# Mutations in a minibinder against a DUF4123 domain-containing protein

The target, a DUF4123 domain-containing protein: MTMTQPSINAHFEMRRQQITLPTRLFAVVDALLFAEASDAPPLRRSNYSIALFDRTPDASLADHGPWLIDYAIAPGPIRRVLAELAAGPVGMSWLISAYSFERLAAELREHLDVRLPDGRTALFRFYDARIMPDIARVMSDAQRSQFFVATYDWLVEIDGRLTGVHPHA

The starting 85-residue minibinder: GPPADLLGGPGGFHRPFILFRLVPRAEVDEATDEITAEAYDEVRAFLADDESLDDYEVEVTAQDGPDIDPDRVLLLAVVTRRPRR

Predicted structure:
């Protein structure tokens, strides 16, 4: 009997064995949802946690926006809340990347901007895990290549079900 | 943690933001109402002390979905802050 859904840790270990280049596991989380979890510790800017709205036009909202977390060094209380969100209906996103924490944060900040058909620039809420599978399907090949350039895997976990958004090589 | 007014000064969103859904064609009218309500819920979560929902406008458009899912429609909600006070 084979399992139908691996855990994120099992999936990451499998990918580390497949990929000969550096691999590291990150989470993208909505800080507003993070704060709603039971006994949630505060998210604070540190060597493992950064607000993606910092240094963007949306910086005034940063404490309640998307955060990048370096899962490899995140403390246990942070990891517990991520597991709680992953088990819930809104979910969260896991990223596997060769990039450093700082380089990945910078790349993701560039993806917050989208140009609308009428020429306006708007905030793209890629940190809403519920929409990412649908949006990846509507992207062109060029858009997917550009959006996912920094990641080996972009995975959403909703209600404990782990789903890849972008095909791995 | 710090009071909410330390998070961004005078106002909420500084530029438009978008929501979208990919829905069956038969559900477009109902989904339009739902995405509009979701947009205002997002605005409410980030309102500055001197703002109200009336300061924002939600515009929903529909376009054909992707070729691989032709029975679906992409709804795009654009939320903008009105210029008046």
């Amino acid at each position: 009997m084979t399992m139908t859904q691996p855990s994120i840790n099992a999936h990451f270990e499998m990918r580390r064995q497949q990929i000969t280049l550096p691999t590291r596991l990150f989470a993208v989380v909505d800080a507003l949802l993070f704060a709603e979890a039971s006994d949630a510790p505060p998210l604070r800017r540190s060597n493992y946690s950064i607000a993606l709205f910092d240094r963007t036009p949306d910086a005034s909202l940063a404490d309640h926006g998307p955060w990048l977390i370096d899962y490899a060094i995140a403390p246990g209380p942070i990891r517990r809340v991520l597991a709680e969100l992953a088990a819930g209906p809104v979910g969260m996103s896991w990223l596997i990347s060769a990039y450093s924490f700082e380089r990945l944060a910078a790349e993701l900040r560039e993806h917050l901007d989208v140009r609308l058909p009428d020429g306006r620039t708007a905030l793209f809420r890629f940190y809403d895990a519920r929409i990412m599978p649908d949006i990846a399907r509507v992207m062109s090949d060029a858009q997917r290549s550009q959006f996912f350039v920094a990641t080996y895997d972009w995975l959403v976990e909703i209600d404990g079900r782990l789903t890849g958004v972008h095909p791995h090589a | 943690g710090p009071p909410a007014d330390l998070l961004g000064g005078p106002g909420g969103f500084h530029r438009p933001f978008i929501l979208f859904r990919l829905v069956p064609r038969a559900e477009v009218d109902e989904a339009t109402d739902e995405i509009t309500a979701e947009a205002y819920d997002e605005v409410r979560a980030f309102l500055a002390d001197d703002e109200s929902l009336d300061d924002y406008e939600v515009e929903v458009t529909a376009q054909d979905g992707p070729d691989i899912d032709p029975d679906r429609v992409l709804l795009l909600a654009v939320v903008t802050r009105r210029p008046r006070r």

The site centred on a target strand whose Leu123 formed backbone hydrogen bonds with binder Pro16 and Ile18. Around it, the target offered hydrophobic surface at Leu61, Leu116, Phe124, Ile135 and Val138, and charges at Asp58, Asp113, Arg125 and Arg130. All structures and outcomes here were computed, not measured.

## Gly65Asn

Adding Gly65Asn to the binder left predicted binding about the same. The loop glycine had no stable target contact, and asparagine only grazed target Val138. Binder Ile68 replaced Pro66 against that valine, apparently an even exchange. The starting design remained the running best.

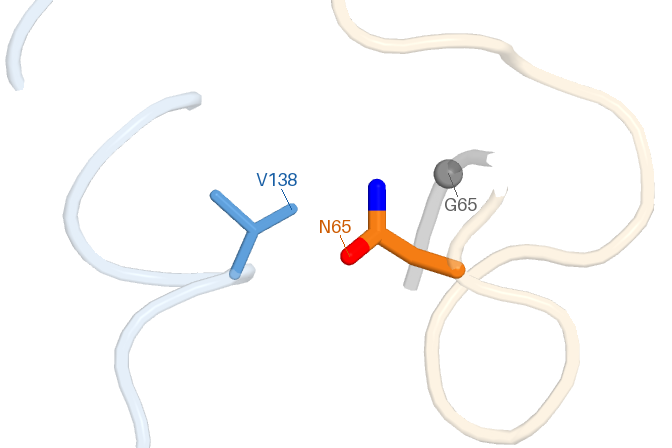
Gly65Asn near target Val138, with the old side chain gray, the new one orange and target residues blue. In every panel, a dashed line is a polar contact in that particular model; the description keeps to bonds found in a majority of the models.

## Arg15Tyr

With Arg15Tyr, modelled binding was severely compromised. Arginine had formed salt bridges with target Asp58 and Asp113 while lying against Pro57 and Leu123. Tyrosine cannot supply that positive charge, a likely cause, although this candidate could not be placed reliably on the target. It was dropped.

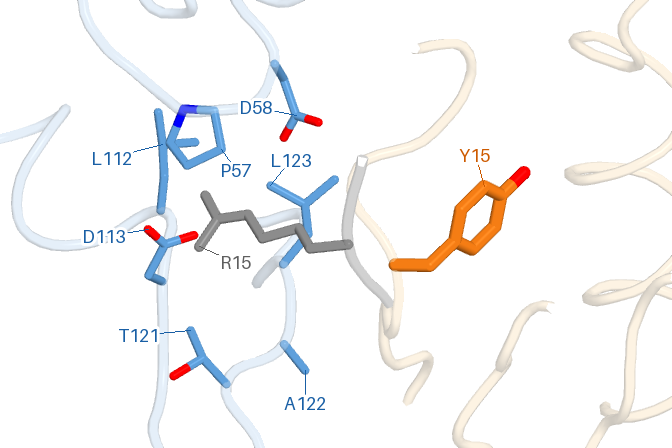
Arg15Tyr with target Pro57, Asp58, Asp113 and Leu123.

## Phe13His/Pro66Ala

In the Phe13His/Pro66Ala variant, predicted recognition roughly equalled that of the running best, which stayed in place. Histidine preserved the ring contact with target Leu61, while alanine gave up proline's contact with target Val138, suggesting that the latter was dispensable.

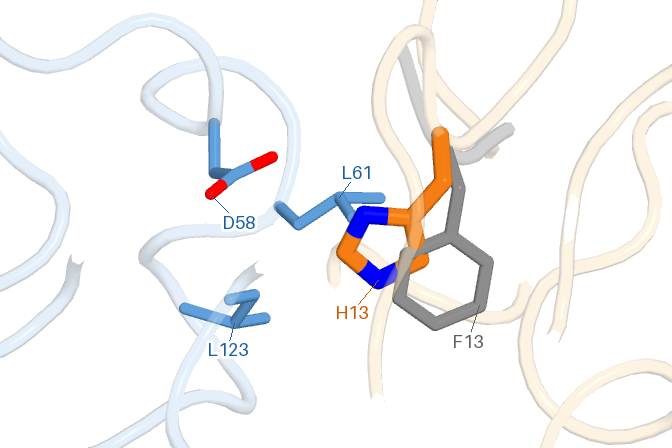
Phe13His with target Asp58, Leu61 and Leu123.

## Ile18Val

Ile18Val was predicted to make binding much tighter. This strand residue kept its backbone hydrogen bond to target Leu123 and now also nestled against target Leu116 and Ala122. Elsewhere, binder Pro10 met target His64, and binder His14 contacted target Pro57 and hydrogen-bonded to its backbone.

Valine retains the β-branching that suits a strand but is one carbon smaller, which may have let the surfaces fit more closely. This candidate became the running best.

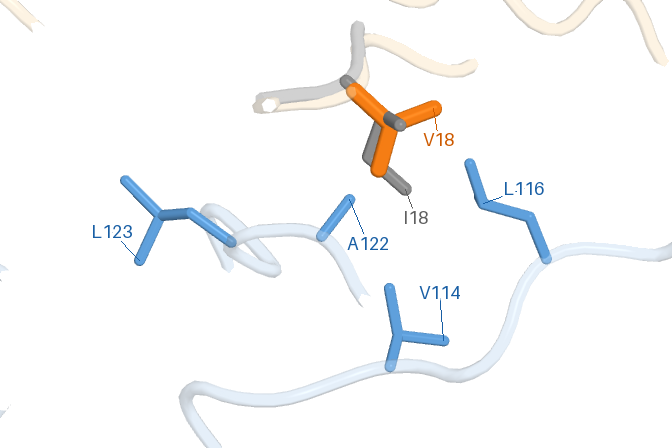
Ile18Val with target Val114, Leu116, Ala122 and Leu123.

## Phe13Trp/Phe17Tyr

Once Phe13Trp/Phe17Tyr was made, computed binding suffered. Tryptophan kept target Leu61 and also reached Phe53 and Leu123, while tyrosine lay against target Leu123 and Arg125 as phenylalanine had. Binder His14 lost its packing against target Pro57. The added bulk may have disturbed the loop, but neither mutation was tested alone. Both were discarded.

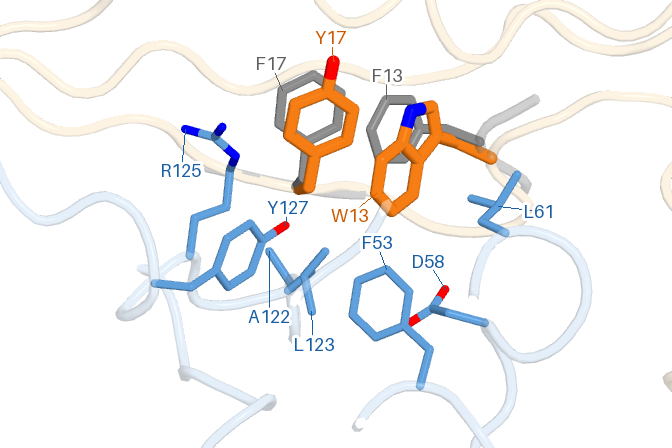
Phe13Trp/Phe17Tyr with target Phe53, Leu61, Leu123 and Arg125.

## Pro10Ser/Glu59Asp

The Pro10Ser/Glu59Asp candidate was expected to recognize the target about as well as the running best, and was not kept. Serine traded proline's contact with target His64 for a light touch on Ser60. The shorter aspartate lost the salt bridge to target Arg120, and binder His14 left target Pro57. These contacts seemed to contribute little.

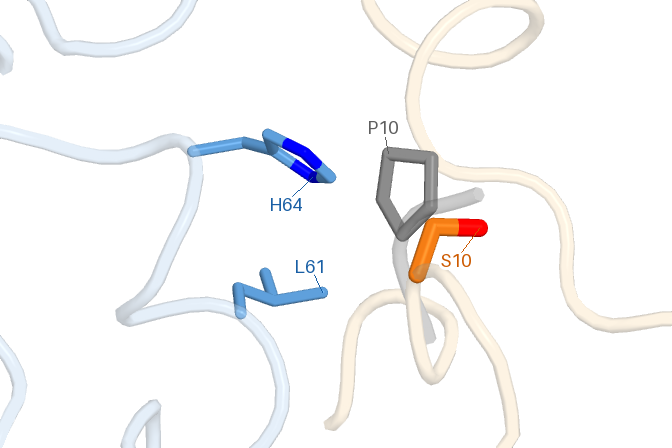
Pro10Ser with target Leu61 and His64.

## Pro3Arg/Arg72Gln

Adding Pro3Arg/Arg72Gln tightened predicted binding. Position 3, in the binder's first helix, had no lasting target contact before or after. Binder Arg72 had sat near target Arg137, so neutral glutamine may have relieved repulsion without needing a contact of its own.

Binder Gln63 gained target Pro117, binder Ile68 displaced Pro66 at target Val138, and binder His14 lost its hold on target Pro57. The mutations' contributions could not be separated, and both joined Ile18Val in the running best.

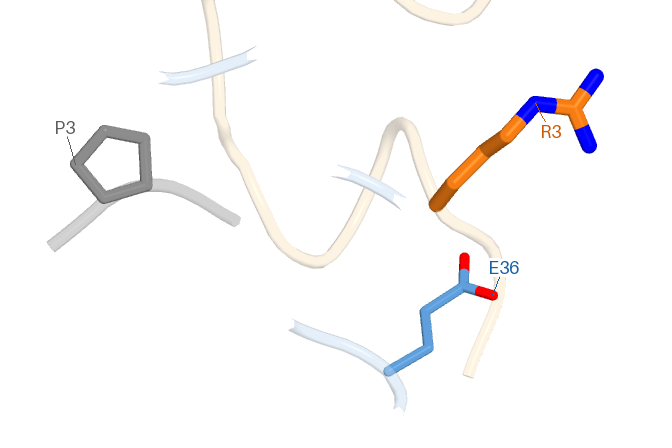
Pro3Arg with target Glu36, the old binder superimposed on the new pose.

## Leu22Val

With Leu22Val, modelled binding was compromised. Leucine had reached from the binder's first strand to target Asp134 and Val138, whereas valine retained only Asp134. It was probably too short to cover the hydrophobic part of that helix, and leucine stayed.

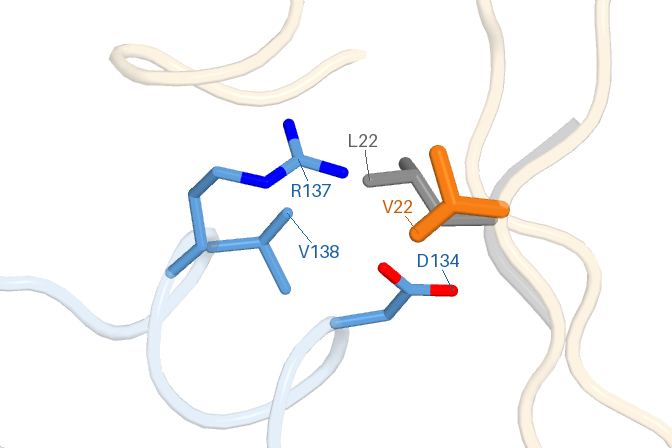
Leu22Val with target Asp134, Arg137 and Val138.

## Phe17Gln/Glu42Thr

In the Phe17Gln/Glu42Thr variant, predicted recognition was poorer than in the running best. Glutamine stayed against target Leu123 and added a hydrogen bond to Arg125. Threonine, in the binder's second helix, still touched that arginine but lacked glutamate's salt bridge. Binder Phe13 gained target Leu123, and binder Arg15 left target Pro57. Losing the charge, the aromatic ring or both could explain the result. The pair was dropped.

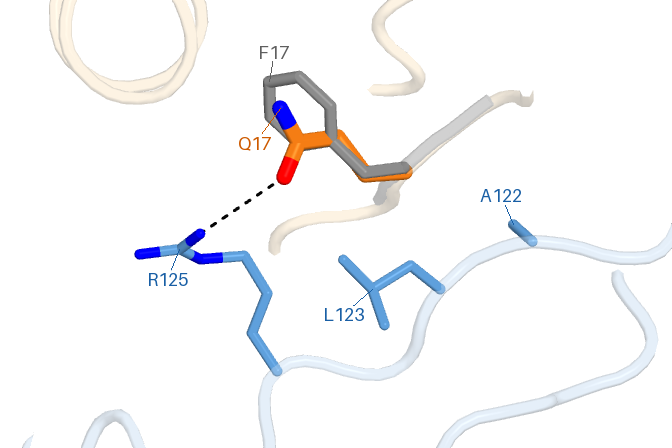
Phe17Gln with target Ala122, Leu123 and Arg125.

## Arg15Met/Asp67Ala

Adding Arg15Met/Asp67Ala made computed binding far weaker. Methionine rested against target Pro57 and Thr121 but lost Leu123 and the salt bridges. Alanine gave up aspartate's contacts with target Val138 and Met139, and binder Gln63 and Ile68 also disengaged. The missing positive charge was a plausible cause, though both loops had changed. Neither mutation was kept.

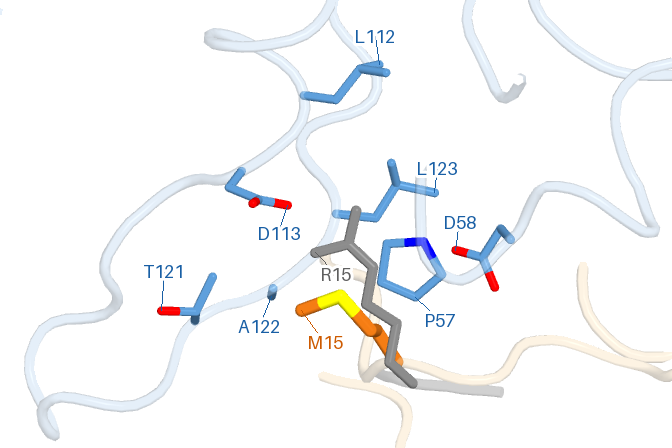
Arg15Met with target Pro57, Asp58, Asp113 and Thr121.

## Ile68Arg/Leu76Phe

When Ile68Arg/Leu76Phe was made, binding was predicted to suffer. Binder Ile68 in the loop and Leu76 in the third strand had met target Val138 and Pro117, respectively, and neither replacement held a contact. Binder Gln63 also left that proline. Binder Pro66 returned to target Val138 and binder Asp69 paired with target Arg137, apparently without making up for the lost packing. The running best was unchanged.

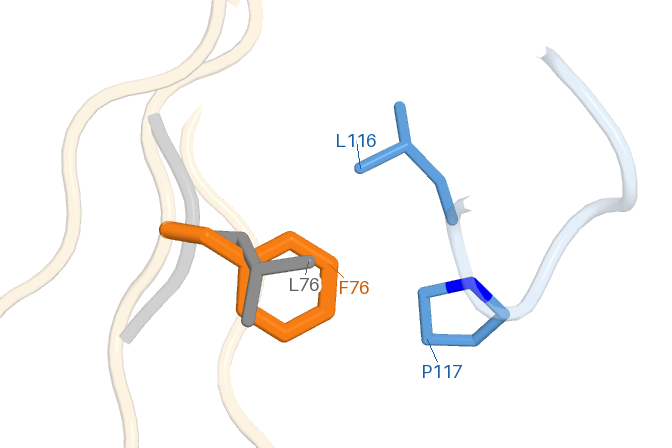
Leu76Phe with target Leu116 and Pro117.

## Arg3Gln/Arg15Asn

In the Arg3Gln/Arg15Asn variant, modelled recognition was far poorer, and the pair was discarded. Binder position 3 remained out of contact, while the short, neutral asparagine lost everything Arg15 had held. New contacts from binder His14 to target Pro57 and Asp58 did not appear to compensate, again suggesting that the acidic patch needed a positive partner.

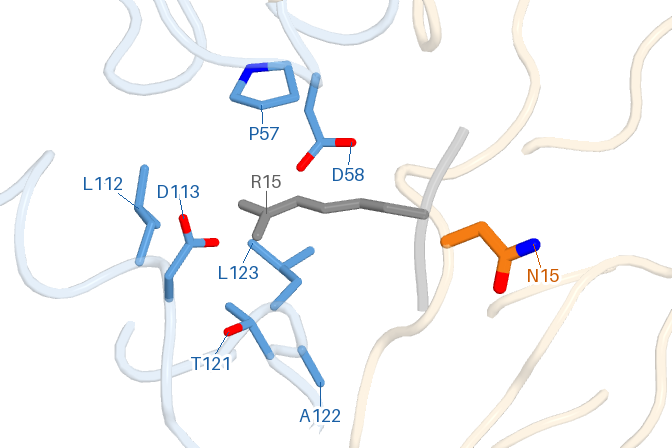
Arg15Asn with target Pro57, Asp58, Asp113 and Leu123.

## His14Trp/Arg21His

His14Trp/Arg21His was predicted to weaken binding greatly and was not kept. Binder His14 had brushed target Pro57 and Ser60, whereas tryptophan made no stable contact. Position 21, in the binder's first strand, had none in either form. Binder Arg15 slipped off target Pro57, but these small changes did not explain so large a loss.

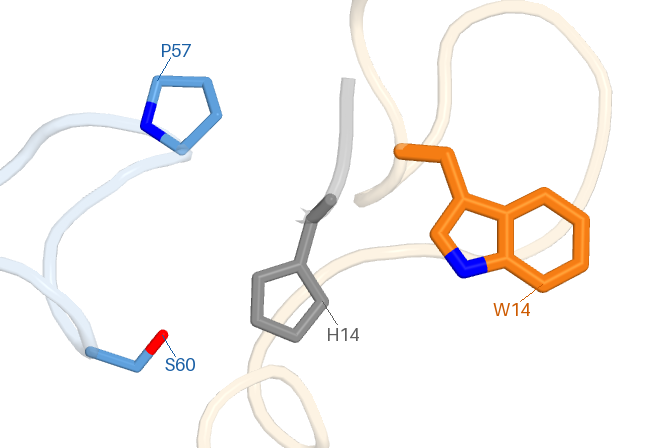
His14Trp with target Pro57 and Ser60.

## His14Lys

With His14Lys, expected binding was essentially untouched. Lysine skimmed target Pro57 and Ser60 just as histidine had, and its charge found no partner. Histidine itself therefore seemed inessential, though it stayed in the running best.

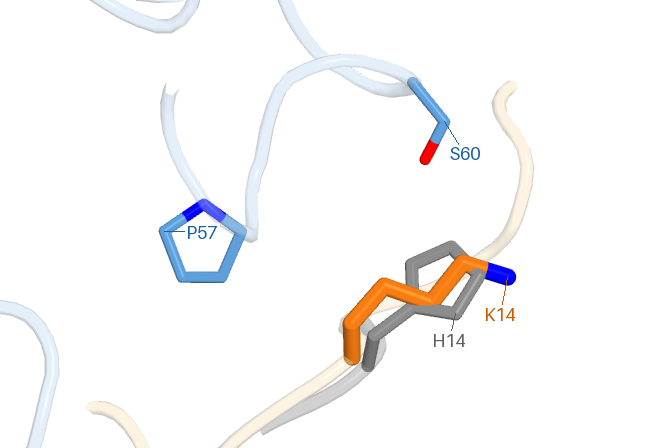
His14Lys with target Pro57 and Ser60.

## Arg15Phe/Asp67Leu

For Arg15Phe/Asp67Leu, predicted recognition fell far below that of the running best. Phenylalanine kept none of arginine's contacts, while leucine retained target Val138 and exchanged Met139 for Ser140. The binder shifted, and its His14 met target Asp58. The result fitted the earlier losses of Arg15, although leucine may have contributed. Both were dropped.

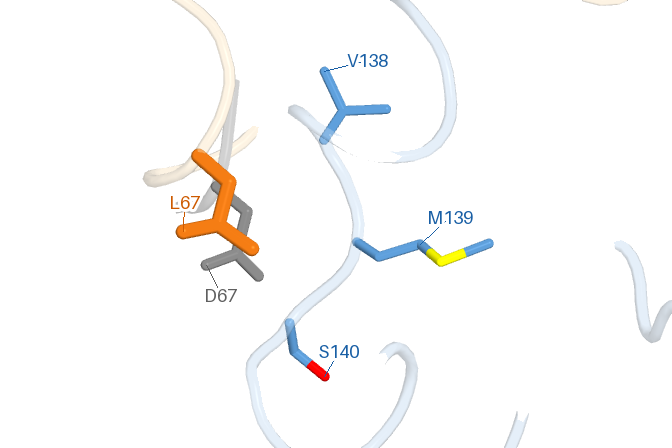
Asp67Leu with target Val138, Met139 and Ser140.

## Phe46Leu/Asp67Asn

Adding Phe46Leu/Asp67Asn made predicted binding tighter. Leucine, in the binder's second helix, covered target Leu32, Leu61 and His64 as phenylalanine had. Asparagine kept target Val138 and hydrogen-bonded to the backbone of Met139, while binder Arg15 lost target Pro57 but kept its salt bridges.

Unlike aspartate, an amide side chain can donate a hydrogen bond, which may have helped, though a better fit of leucine was also possible. Both mutations were carried forward.

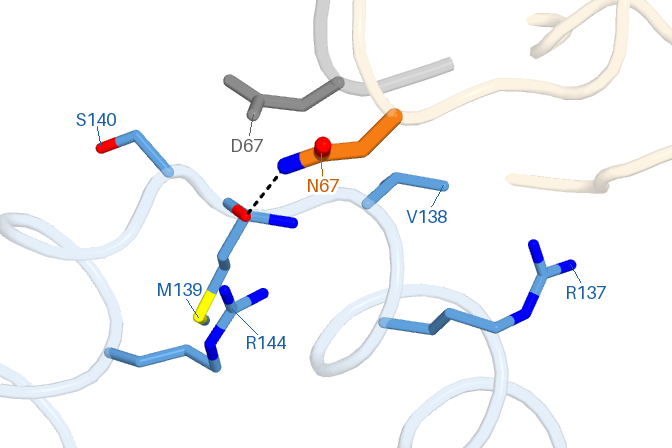
Asp67Asn with target Val138, Met139, Ser140 and Arg144.

## Pro3Arg/Ile18Val/Phe46Leu/Asp67Asn/Arg72Gln

The overall best design combined these mutations: GPRADLLGGPGGFHRPFVLFRLVPRAEVDEATDEITAEAYDEVRALLADDESLDDYEVEVTAQDGPNIDPDQVLLLAVVTRRPRR

It was predicted to bind far better than the starting design, with a confidently modelled interface.

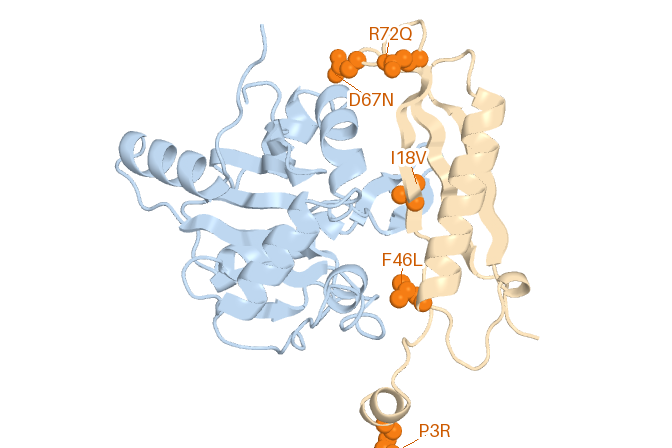
The final complex, with the target pale blue, the binder pale orange and side chains that differ from the start as orange spheres.

## What this target wants from a binder

The predictions favored a binder backbone paired with target Leu123, with compact valine at position 18 against target Leu116 and Ala122. They also favored arginine at 15, bridging target Asp58 and Asp113, since every candidate lacking it fared far worse.

The preferred designs kept aliphatic side chains at binder positions 22 and 68 for target Val138 and at 76 for target Pro117, with binder Phe17 and Glu42 around target Arg125. Neutral amides at binder positions 67 and 72 were favored too, though only tested alongside Leu46 and Arg3, respectively.

The predictions argued against removing the binder's Arg15 or shortening its Leu22. From paired mutations only, they also cautioned against tryptophan at binder positions 13 and 14, arginine at 68 and phenylalanine at 76.